# Fitting a minibinder to a patchwork of charged and nonpolar side chains

How do you cover a greasy surface with charges all around it? At this site, tryptophan, leucine and valine lie between an arginine-bearing stretch and a pair of glutamates, so a binder must bury the nonpolar groups while leaving the charges water or a partner.

Our target was the co-chaperone DjlA N-terminal domain-containing protein from Celeribacter, possibly one domain of it: MLAVLGVAVTAFFYMNRARNAANAASDLIGMADDLRLAVRRFGFTRKSGTHPVEQIEDARIAVAALVKAVIDEAGYPTSELILQYVIRLQKDLDFSLTDAEEIKTLADWLIASCNGSSTAITRLARKLYKLAGSDGYGPVEGILHSIYAGVGQKPNAKQLDSLAEIRRLMRAK

The starting minibinder had 63 residues: SPAIFSEKARAYFRRQIADAQRALREVLADGDLSEETRAEQAASLRKDIRIFKKFVAFFSGPL

Modelled complex:
């Protein structure tokens, strides 16, 4: 514990000293690059005139958003369920904790941009099919079930119907 | 127009910040929460606000 805190304080002090010497222009460039690199690692690129869902370039973002939309079909999720969602983004989609938390936030925005989870499911399933074909379905189903198993629950009937619709839209067997 | 989705995204995230800041004030003032629960919920809300601010900045830059 103390050794970890000591390393963090040393790194923070070094970063602050370097930042003070480099000044405002370097700070702005670094912050902009950090934000762009974080979102670009996710494979999401801002494009004028296109719907937010069409800006997804990485199938993992489409999977993450689609799973979250299915979760939202059951109403407002508990904090325990969201913790499992973040864990499964890390384990099954190979995101860091920081990226997984940012992707959860991006997913919520993508769903809101579709005016709700039901419409988002249709749009995201079609986008995922475009990015990954029918092979994209398996991760959606597997991750959703793993999230609920982590809290000792199962998806409800509405959510199973949503999975069936996703399966049909993605032409999965 | 090209700017309209960025404007909508910024508005969305600014609303999320405002809502989270309100929730944070309520959590910090809630005498019914245990100290542990208050600290956990406040930390979670502060993390959310930090992330929302990153997205406001992301959607404020050039295409």
């Amino acid at each position: 514990m103390l050794a970890v805190l000591g390393v963090a304080v040393t790194a923070f002090f070094y970063m602050n000293r370097a930042r003070n010497a480099a000044n405002a222009a370097s700070d702005l460039i670094g912050m902009a690059d950090d934000l762009r690199l974080a979102v670009r690692r996710f494979g999401f690129t801002r494009k004028s005139g296109t719907h937010p869902v069409e800006q997804i370039e990485d199938a993992r973002i489409a999977v993450a958003a689609l799973v979250k939309a299915v979760i939202d079909e059951a109403g407002y999720p508990t904090s325990e369920l969201i913790l499992q969602y973040v864990i499964r983004l890390q384990k099954d989609l190979d995101f860091s904790l920081t990226d997984a938390e940012e992707i959860k936030t991006l997913a919520d925005w993508l769903i809101a941009s579709c005016n709700g989870s039901s419409t988002a499911i249709t749009r995201l399933a079609r986008k995922l099919y475009k990015l990954a074909g029918s092979d994209g379905y398996g991760p959606v189903e597997g991750i959703l079930h793993s999230i609920y198993a982590g809290v000792g629950q199962k998806p409800n009937a509405k959510q199973l119907d949503s999975l069936a619709e996703i399966r049909r839209l993605m032409r999965a067997k | 127009s090209p700017a309209i989705f960025s404007e909508k995204a910024r508005a969305y995230f600014r609303r999320q910040i405002a809502d989270a800041q309100r929730a944070l004030r309520e959590v910090l003032a809630d005498g019914d929460l245990s100290e542990e629960t208050r600290a956990e919920q406040a930390a979670s809300l502060r993390k959310d606000i930090r992330i929302f601010k990153k997205f406001v900045a992301f959607f404020s830059g050039p295409l």

Every structure and binding outcome here came from a predictive model, with nothing measured.

The binder's first helix lay against target residues T50 to P52, W109 and A112. Its second ran from target E101 and E102 toward R46, where the tail also made contact. We will compare each variant with the parent sequence, meaning the best design up to that point.

## I51Y and F59V

Let's begin on the second helix, where binder I51 touched target E101, E102 and T105, and binder F59 rested on target R46 and W109. The variant ranked far worse. It had no reliable pose, so we can only infer that tyrosine crowded its neighbours or valine left a gap.

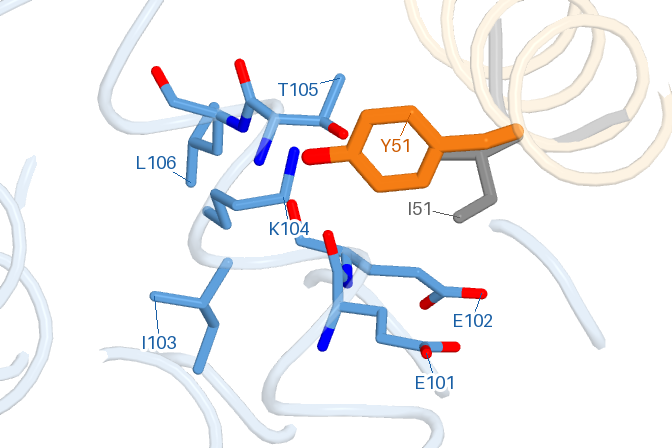
I51Y overlaid on the parent's pose near target E101 to L106, with the old side chain gray, the new orange and the target blue. Dashes in these pictures mark polar contacts in a single prediction; the text counts only contacts that most of the models share.

## K54L and G61E

Binder K54 touched target L35 and formed a salt bridge with E102, while the backbone of binder G61 hydrogen-bonded to target R46. The predicted effect was strongly negative, and the binder could not be placed confidently. Leucine cannot pair with a glutamate, which may have mattered, though the substitutions were not separated.

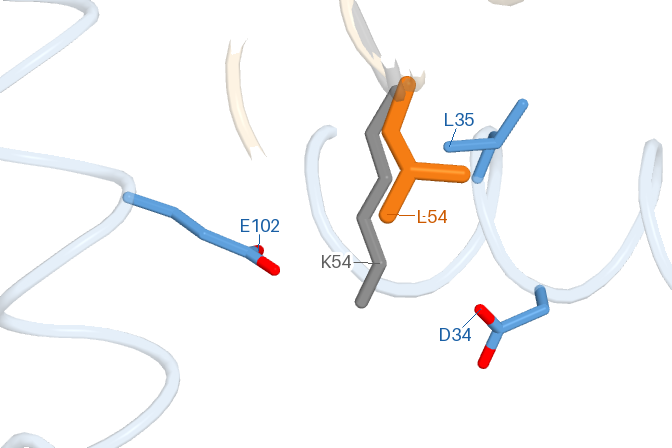
K54L on the parent's pose, beside target D34, L35 and E102.

## F58V and F59L

Here two binder rings became aliphatic: F58, which met target V39 and R46, and F59, which met target R46 and W109. This was a far poorer predicted binder, with no dependable pose. Perhaps branched side chains could not replace flat faces against arginine and tryptophan.

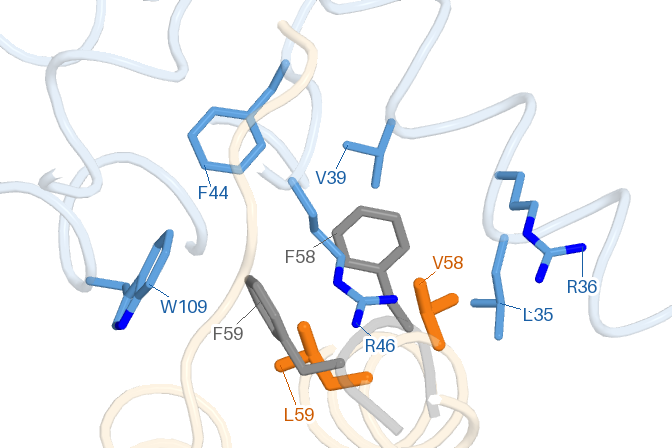
F58V and F59L on the parent's pose, near target V39, R46 and W109.

## K47G, F59I and G61D

Binder K47 paired with target E101, while binder F59 and G61 both engaged target R46. The modelled interaction became much weaker, and its geometry uncertain. Glycine removes a charge and tends to loosen helices, but the missing ring was an equally plausible cause.

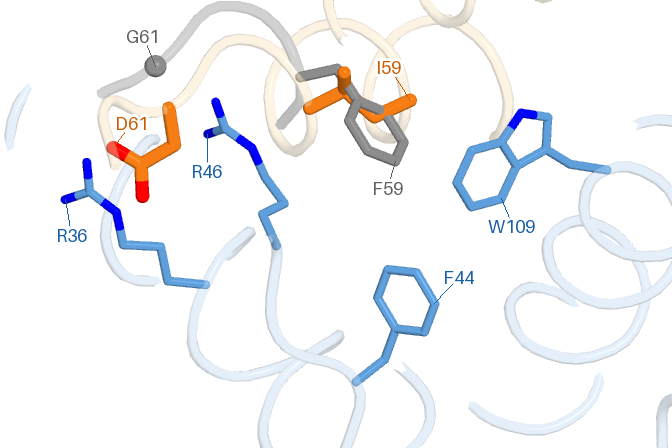
F59I and G61D on the parent's pose, near target R36, F44, R46 and W109.

## F59E and P62Y

An acid replaced the binder ring lying on target R46 and W109, and tyrosine replaced a tail proline that grazed target R36 and R46. The pair ranked far worse. No trustworthy pose emerged; glutamate might suit arginine, but probably covers tryptophan poorly.

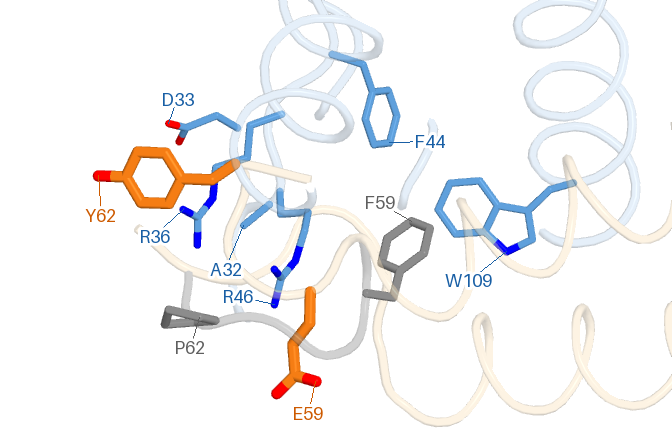
F59E and P62Y on the parent's pose, with target R36, R46 and W109.

## K47Q and I51L

Both binder residues faced the target's glutamates, K47 bridging to E101 and I51 touching E101, E102 and T105. We would expect a much weaker binder from this variant. In a shifted pose, glutamine only brushed E101 and leucine missed T105. Either loss could have contributed; even isomers can fit differently.

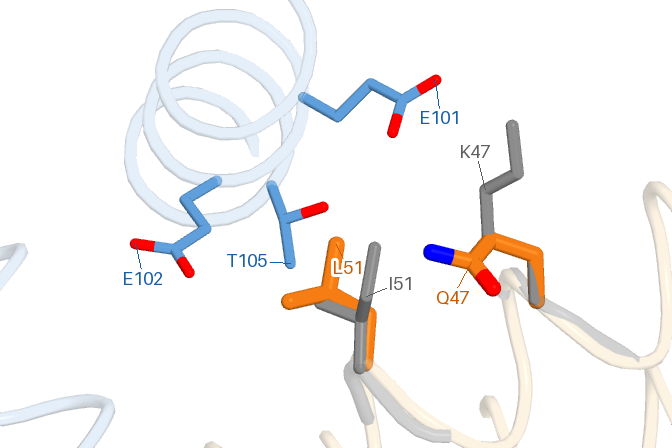
K47Q and I51L near target E101, E102 and T105, with the parent laid onto the new pose.

## F58Y and P62A

Binder F58, on target V39 and R46, gained a hydroxyl, while the lightly engaged P62 became alanine. The predicted effect was negative. The binder moved, its Y58 adding target L35 and its A62 making no lasting contact. These contacts do not readily explain the decline.

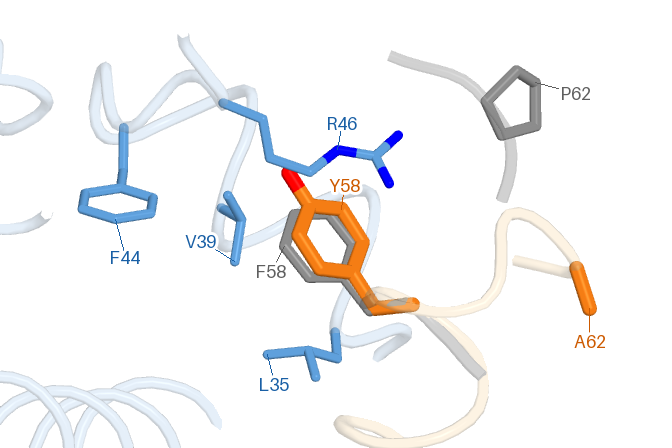
F58Y and P62A near target L35, V39 and R46, with the parent superimposed on the new pose.

## F5H, I51K and F59I

Three nonpolar binder residues changed: F5, on target T50, H51 and P52; I51, by the target's glutamates; and F59, on target R46 and W109. The variant ranked far worse and lacked a credible pose. Notice that every F59 replacement had ended this way, suggesting the ring mattered, although it never changed alone.

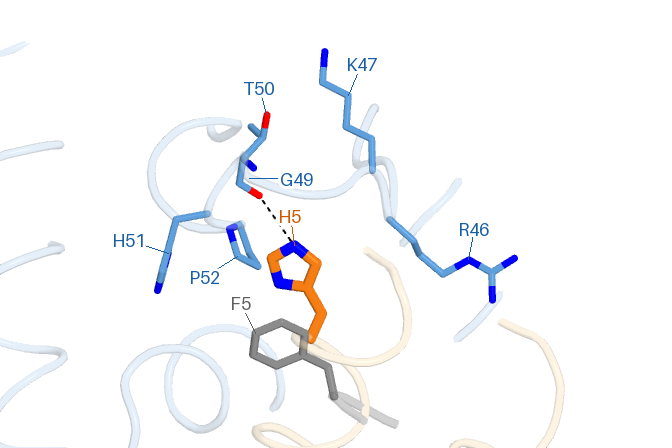
F5H beside target T50, H51 and P52.

## F5Y and G61E

Binder F5 lay along target T50 to P52, and binder G61 held target R46 through its backbone. The modelled interaction became much stronger, and this variant became the parent sequence.

Those contacts survived, and binder E61 added a salt bridge to target R40. The pose shifted, bringing binder K54, F55 and F58 onto target L37. The bridge and extra packing plausibly helped. Since G61E had also accompanied K54L, suspicion for that earlier decline fell more on the leucine.

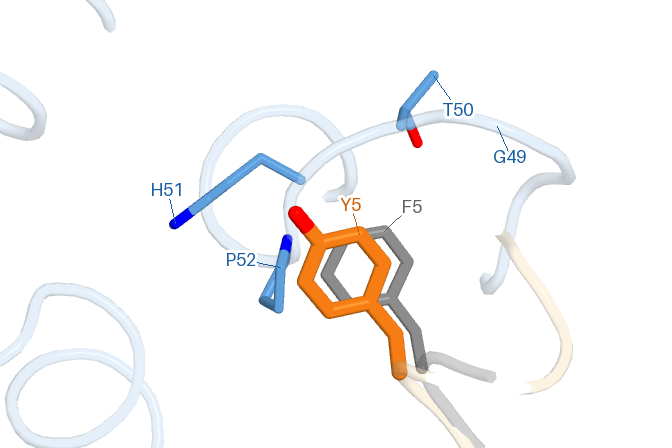
F5Y against target G49, T50, H51 and P52.

## Y5N, S6D and F58Y

Binder Y5 covered target T50 to P52, binder S6 skimmed target R46, and binder F58 sat among target L37, V39, R40, F44 and R46. This was a better predicted binder, and all three substitutions were carried forward.

N5 hydrogen-bonded to the T50 backbone, and D6 formed a salt bridge with R46. Y58 touched V39 and R46, making a backbone hydrogen bond to that arginine as binder P62 lost one. The new charge pair is an appealing explanation, but was not isolated.

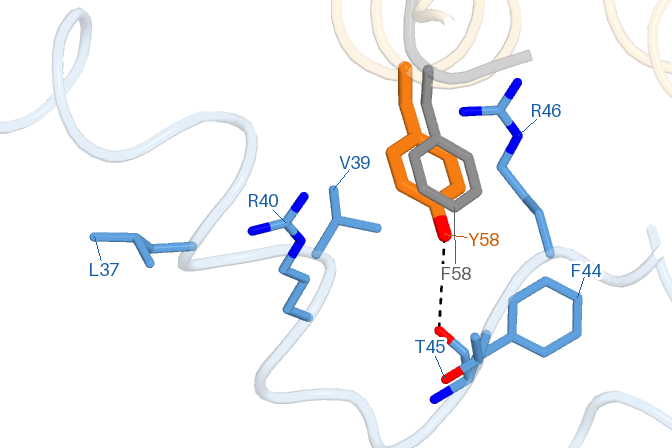
F58Y among target L37, V39, R40, F44 and R46.

## Y12F and F13W

Both binder rings touched target W109, with Y12 also reaching target A112 and F13 target T105. The predicted effect was large and negative. The pose shifted, yet both kept their partners, and F12 added target D108. Contacts alone leave this unexplained; the lost hydroxyl or bulkier indole may have been responsible.

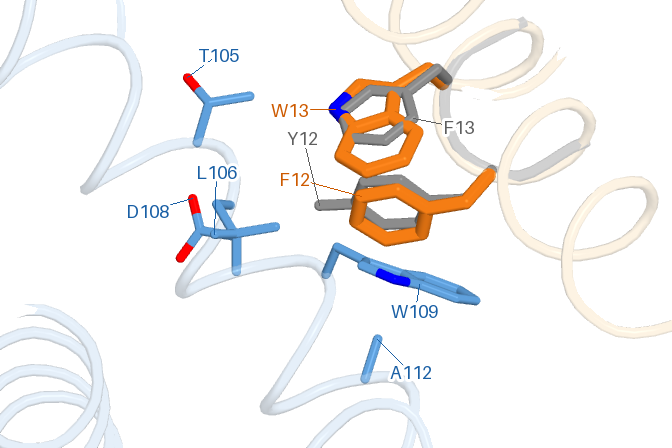
Y12F and F13W around target T105, D108, W109 and A112, with the parent laid onto the new pose.

## D6P and K54N

Each binder residue held a salt bridge, D6 to target R46 and K54 to target E102. The modelled interaction weakened sharply. Both bridges vanished, and as the binder shifted, its N5 lost the bond to target T50. Fresh packing by binder A3 and I4 on the target loop apparently could not compensate.

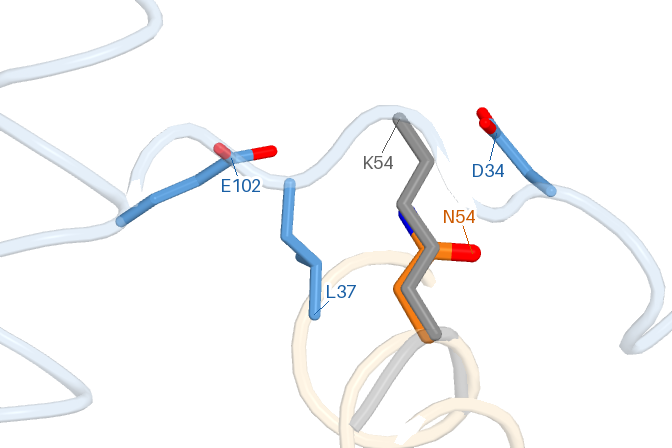
K54N near target D34, L37 and E102, with the parent superimposed on the new pose.

## N5M, A9G and E61D

Binder N5 bonded to the target's T50 backbone, binder A9 touched target W109, and binder E61 now met target R36 and R46. The variant ranked worse. M5 traded its bond for packing on target P52, G9 scarcely reached W109, and D61 lost R36. Glycine may also have destabilized the helix.

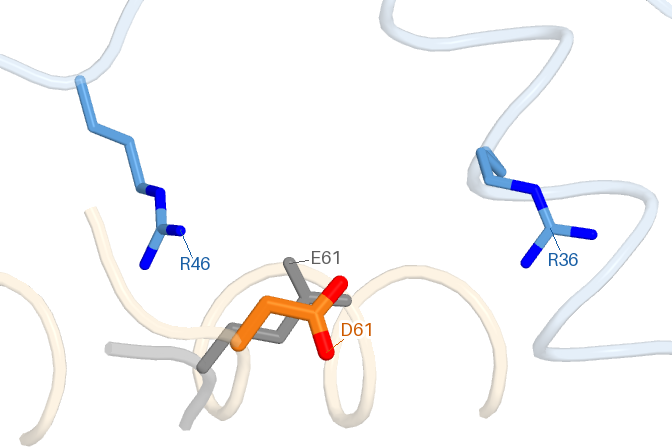
E61D beside target R36 and R46.

## A3D and N5Y

Binder A3 had no steady partner, while binder N5 hydrogen-bonded to target T50. The predicted effect was positive, giving us a new parent sequence.

D3 hydrogen-bonded to target S48 and the G49 backbone, and Y5 spread across target G49 to P52. Binder Y58 and F59 also gained target F44. The loop seemingly benefited from having polar partners and an aromatic cover together.

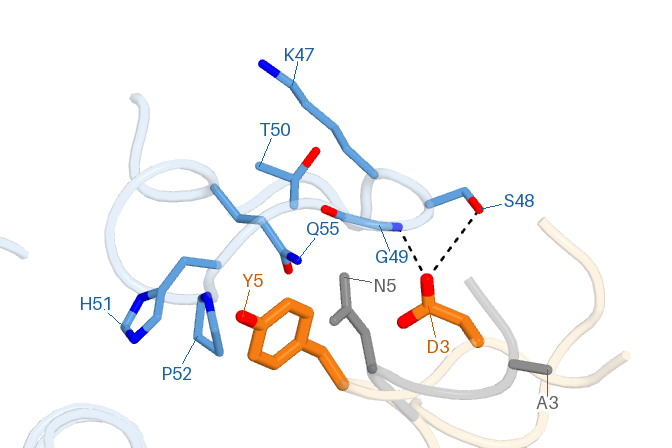
A3D and N5Y along target S48 to P52.

## R50Y and F55N

Binder R50 made no regular contact, whereas binder F55 spanned target L37, V39, E102, T105 and L106. The result was a far poorer predicted binder. It adopted a different pose, with N55 touching only target L35 and Y50 still unengaged. Most likely, a small amide could not fill that largely nonpolar centre.

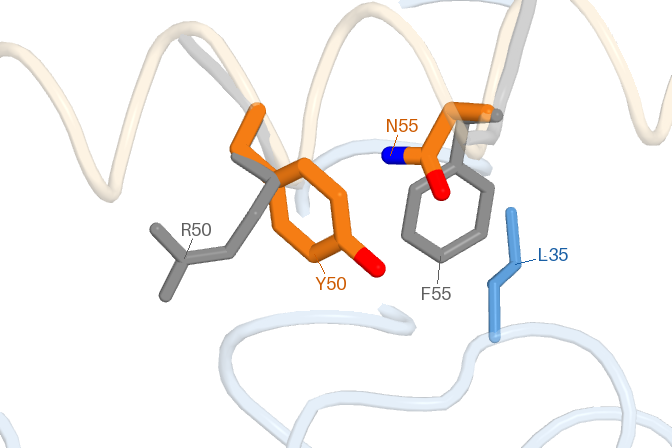
R50Y and F55N with target L35, the parent laid onto the new pose.

## A9M and L63W

Two binder side chains grew: A9, against target W109, and L63, against target R46 and S48. The variant ranked far worse. Both kept their partners and W63 added target K47, but binder F55 lost target V39 and E102, and binder Y58 lost target R40. Both of those rings picked up target L35, suggesting that added bulk disturbed the central packing.

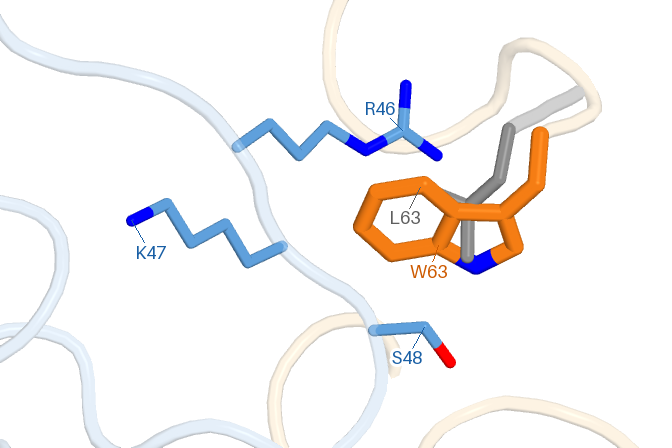
L63W by target R46, K47 and S48, with the parent superimposed on the new pose.

## A9Y and Y58E

Binder A9 touched target W109; binder Y58 lay on target L37, R40, F44 and R46 and hydrogen-bonded to the F44 backbone. Predicted binding was much weaker. The pose shifted, leaving E58 near target D34, where like charges probably repelled. Y9 retained W109 while binder F59 lost it, hinting at crowding too.

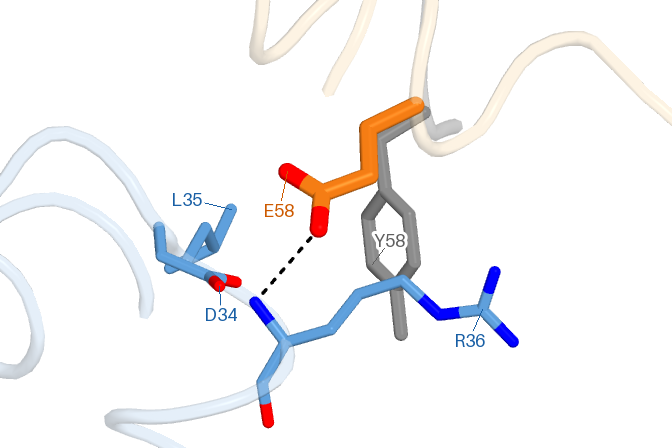
Y58E near target D34, L35 and R36, with the parent laid onto the new pose.

## K47S, Y58F and E61A

Binder K47 and E61 bridged to target E101 and R40, and binder Y58 bonded to the target's F44 backbone. The modelled interaction was essentially unchanged, and the parent sequence stayed.

All three polar links disappeared, but F58 kept most of the packing, and both backbone bonds to target R46 persisted. Those links therefore seemed dispensable here, which cautions us against crediting the R40 bridge for the earlier gain.

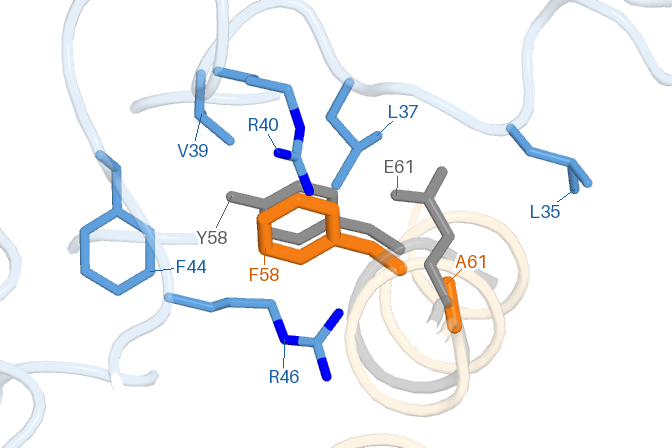
Y58F and E61A among target L37, R40, F44 and R46.

## A3D, F5Y, S6D, F58Y and G61E together

The best design carried these five substitutions and ranked far better than the start, with a confidently predicted interface: SPDIYDEKARAYFRRQIADAQRALREVLADGDLSEETRAEQAASLRKDIRIFKKFVAYFSEPL

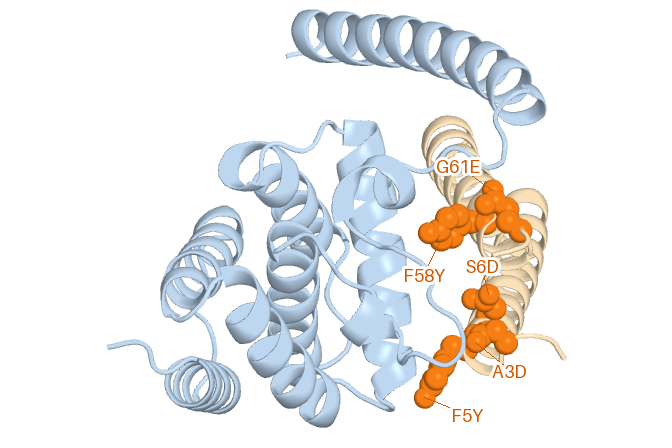
The whole complex, with the target pale blue, the binder pale orange and side chains that differ from the start as orange spheres.

So what does this target want? Substitutions always came in groups, so individual roles remain inferences. The predictions favored an aromatic core on the binder: F55 across target L37, V39 and L106, phenylalanine or tyrosine at 58 by target F44 and R46, and F59 on target R46 and W109. They also favored keeping binder I51 on target T105, and a small alanine at 9, with Y12 and F13, around W109.

At the rim, they favored binder D3 and Y5 along the target's S48 to P52 loop, an acid at 6 for target R46, lysine at 54 for target E102, and backbone bonds from binder positions 58 and 61 to R46. Charges at binder positions 47 and 61 looked optional. They disfavored swapping core rings for aliphatic or polar side chains, adding bulk around W109, and giving up the bridge to E102.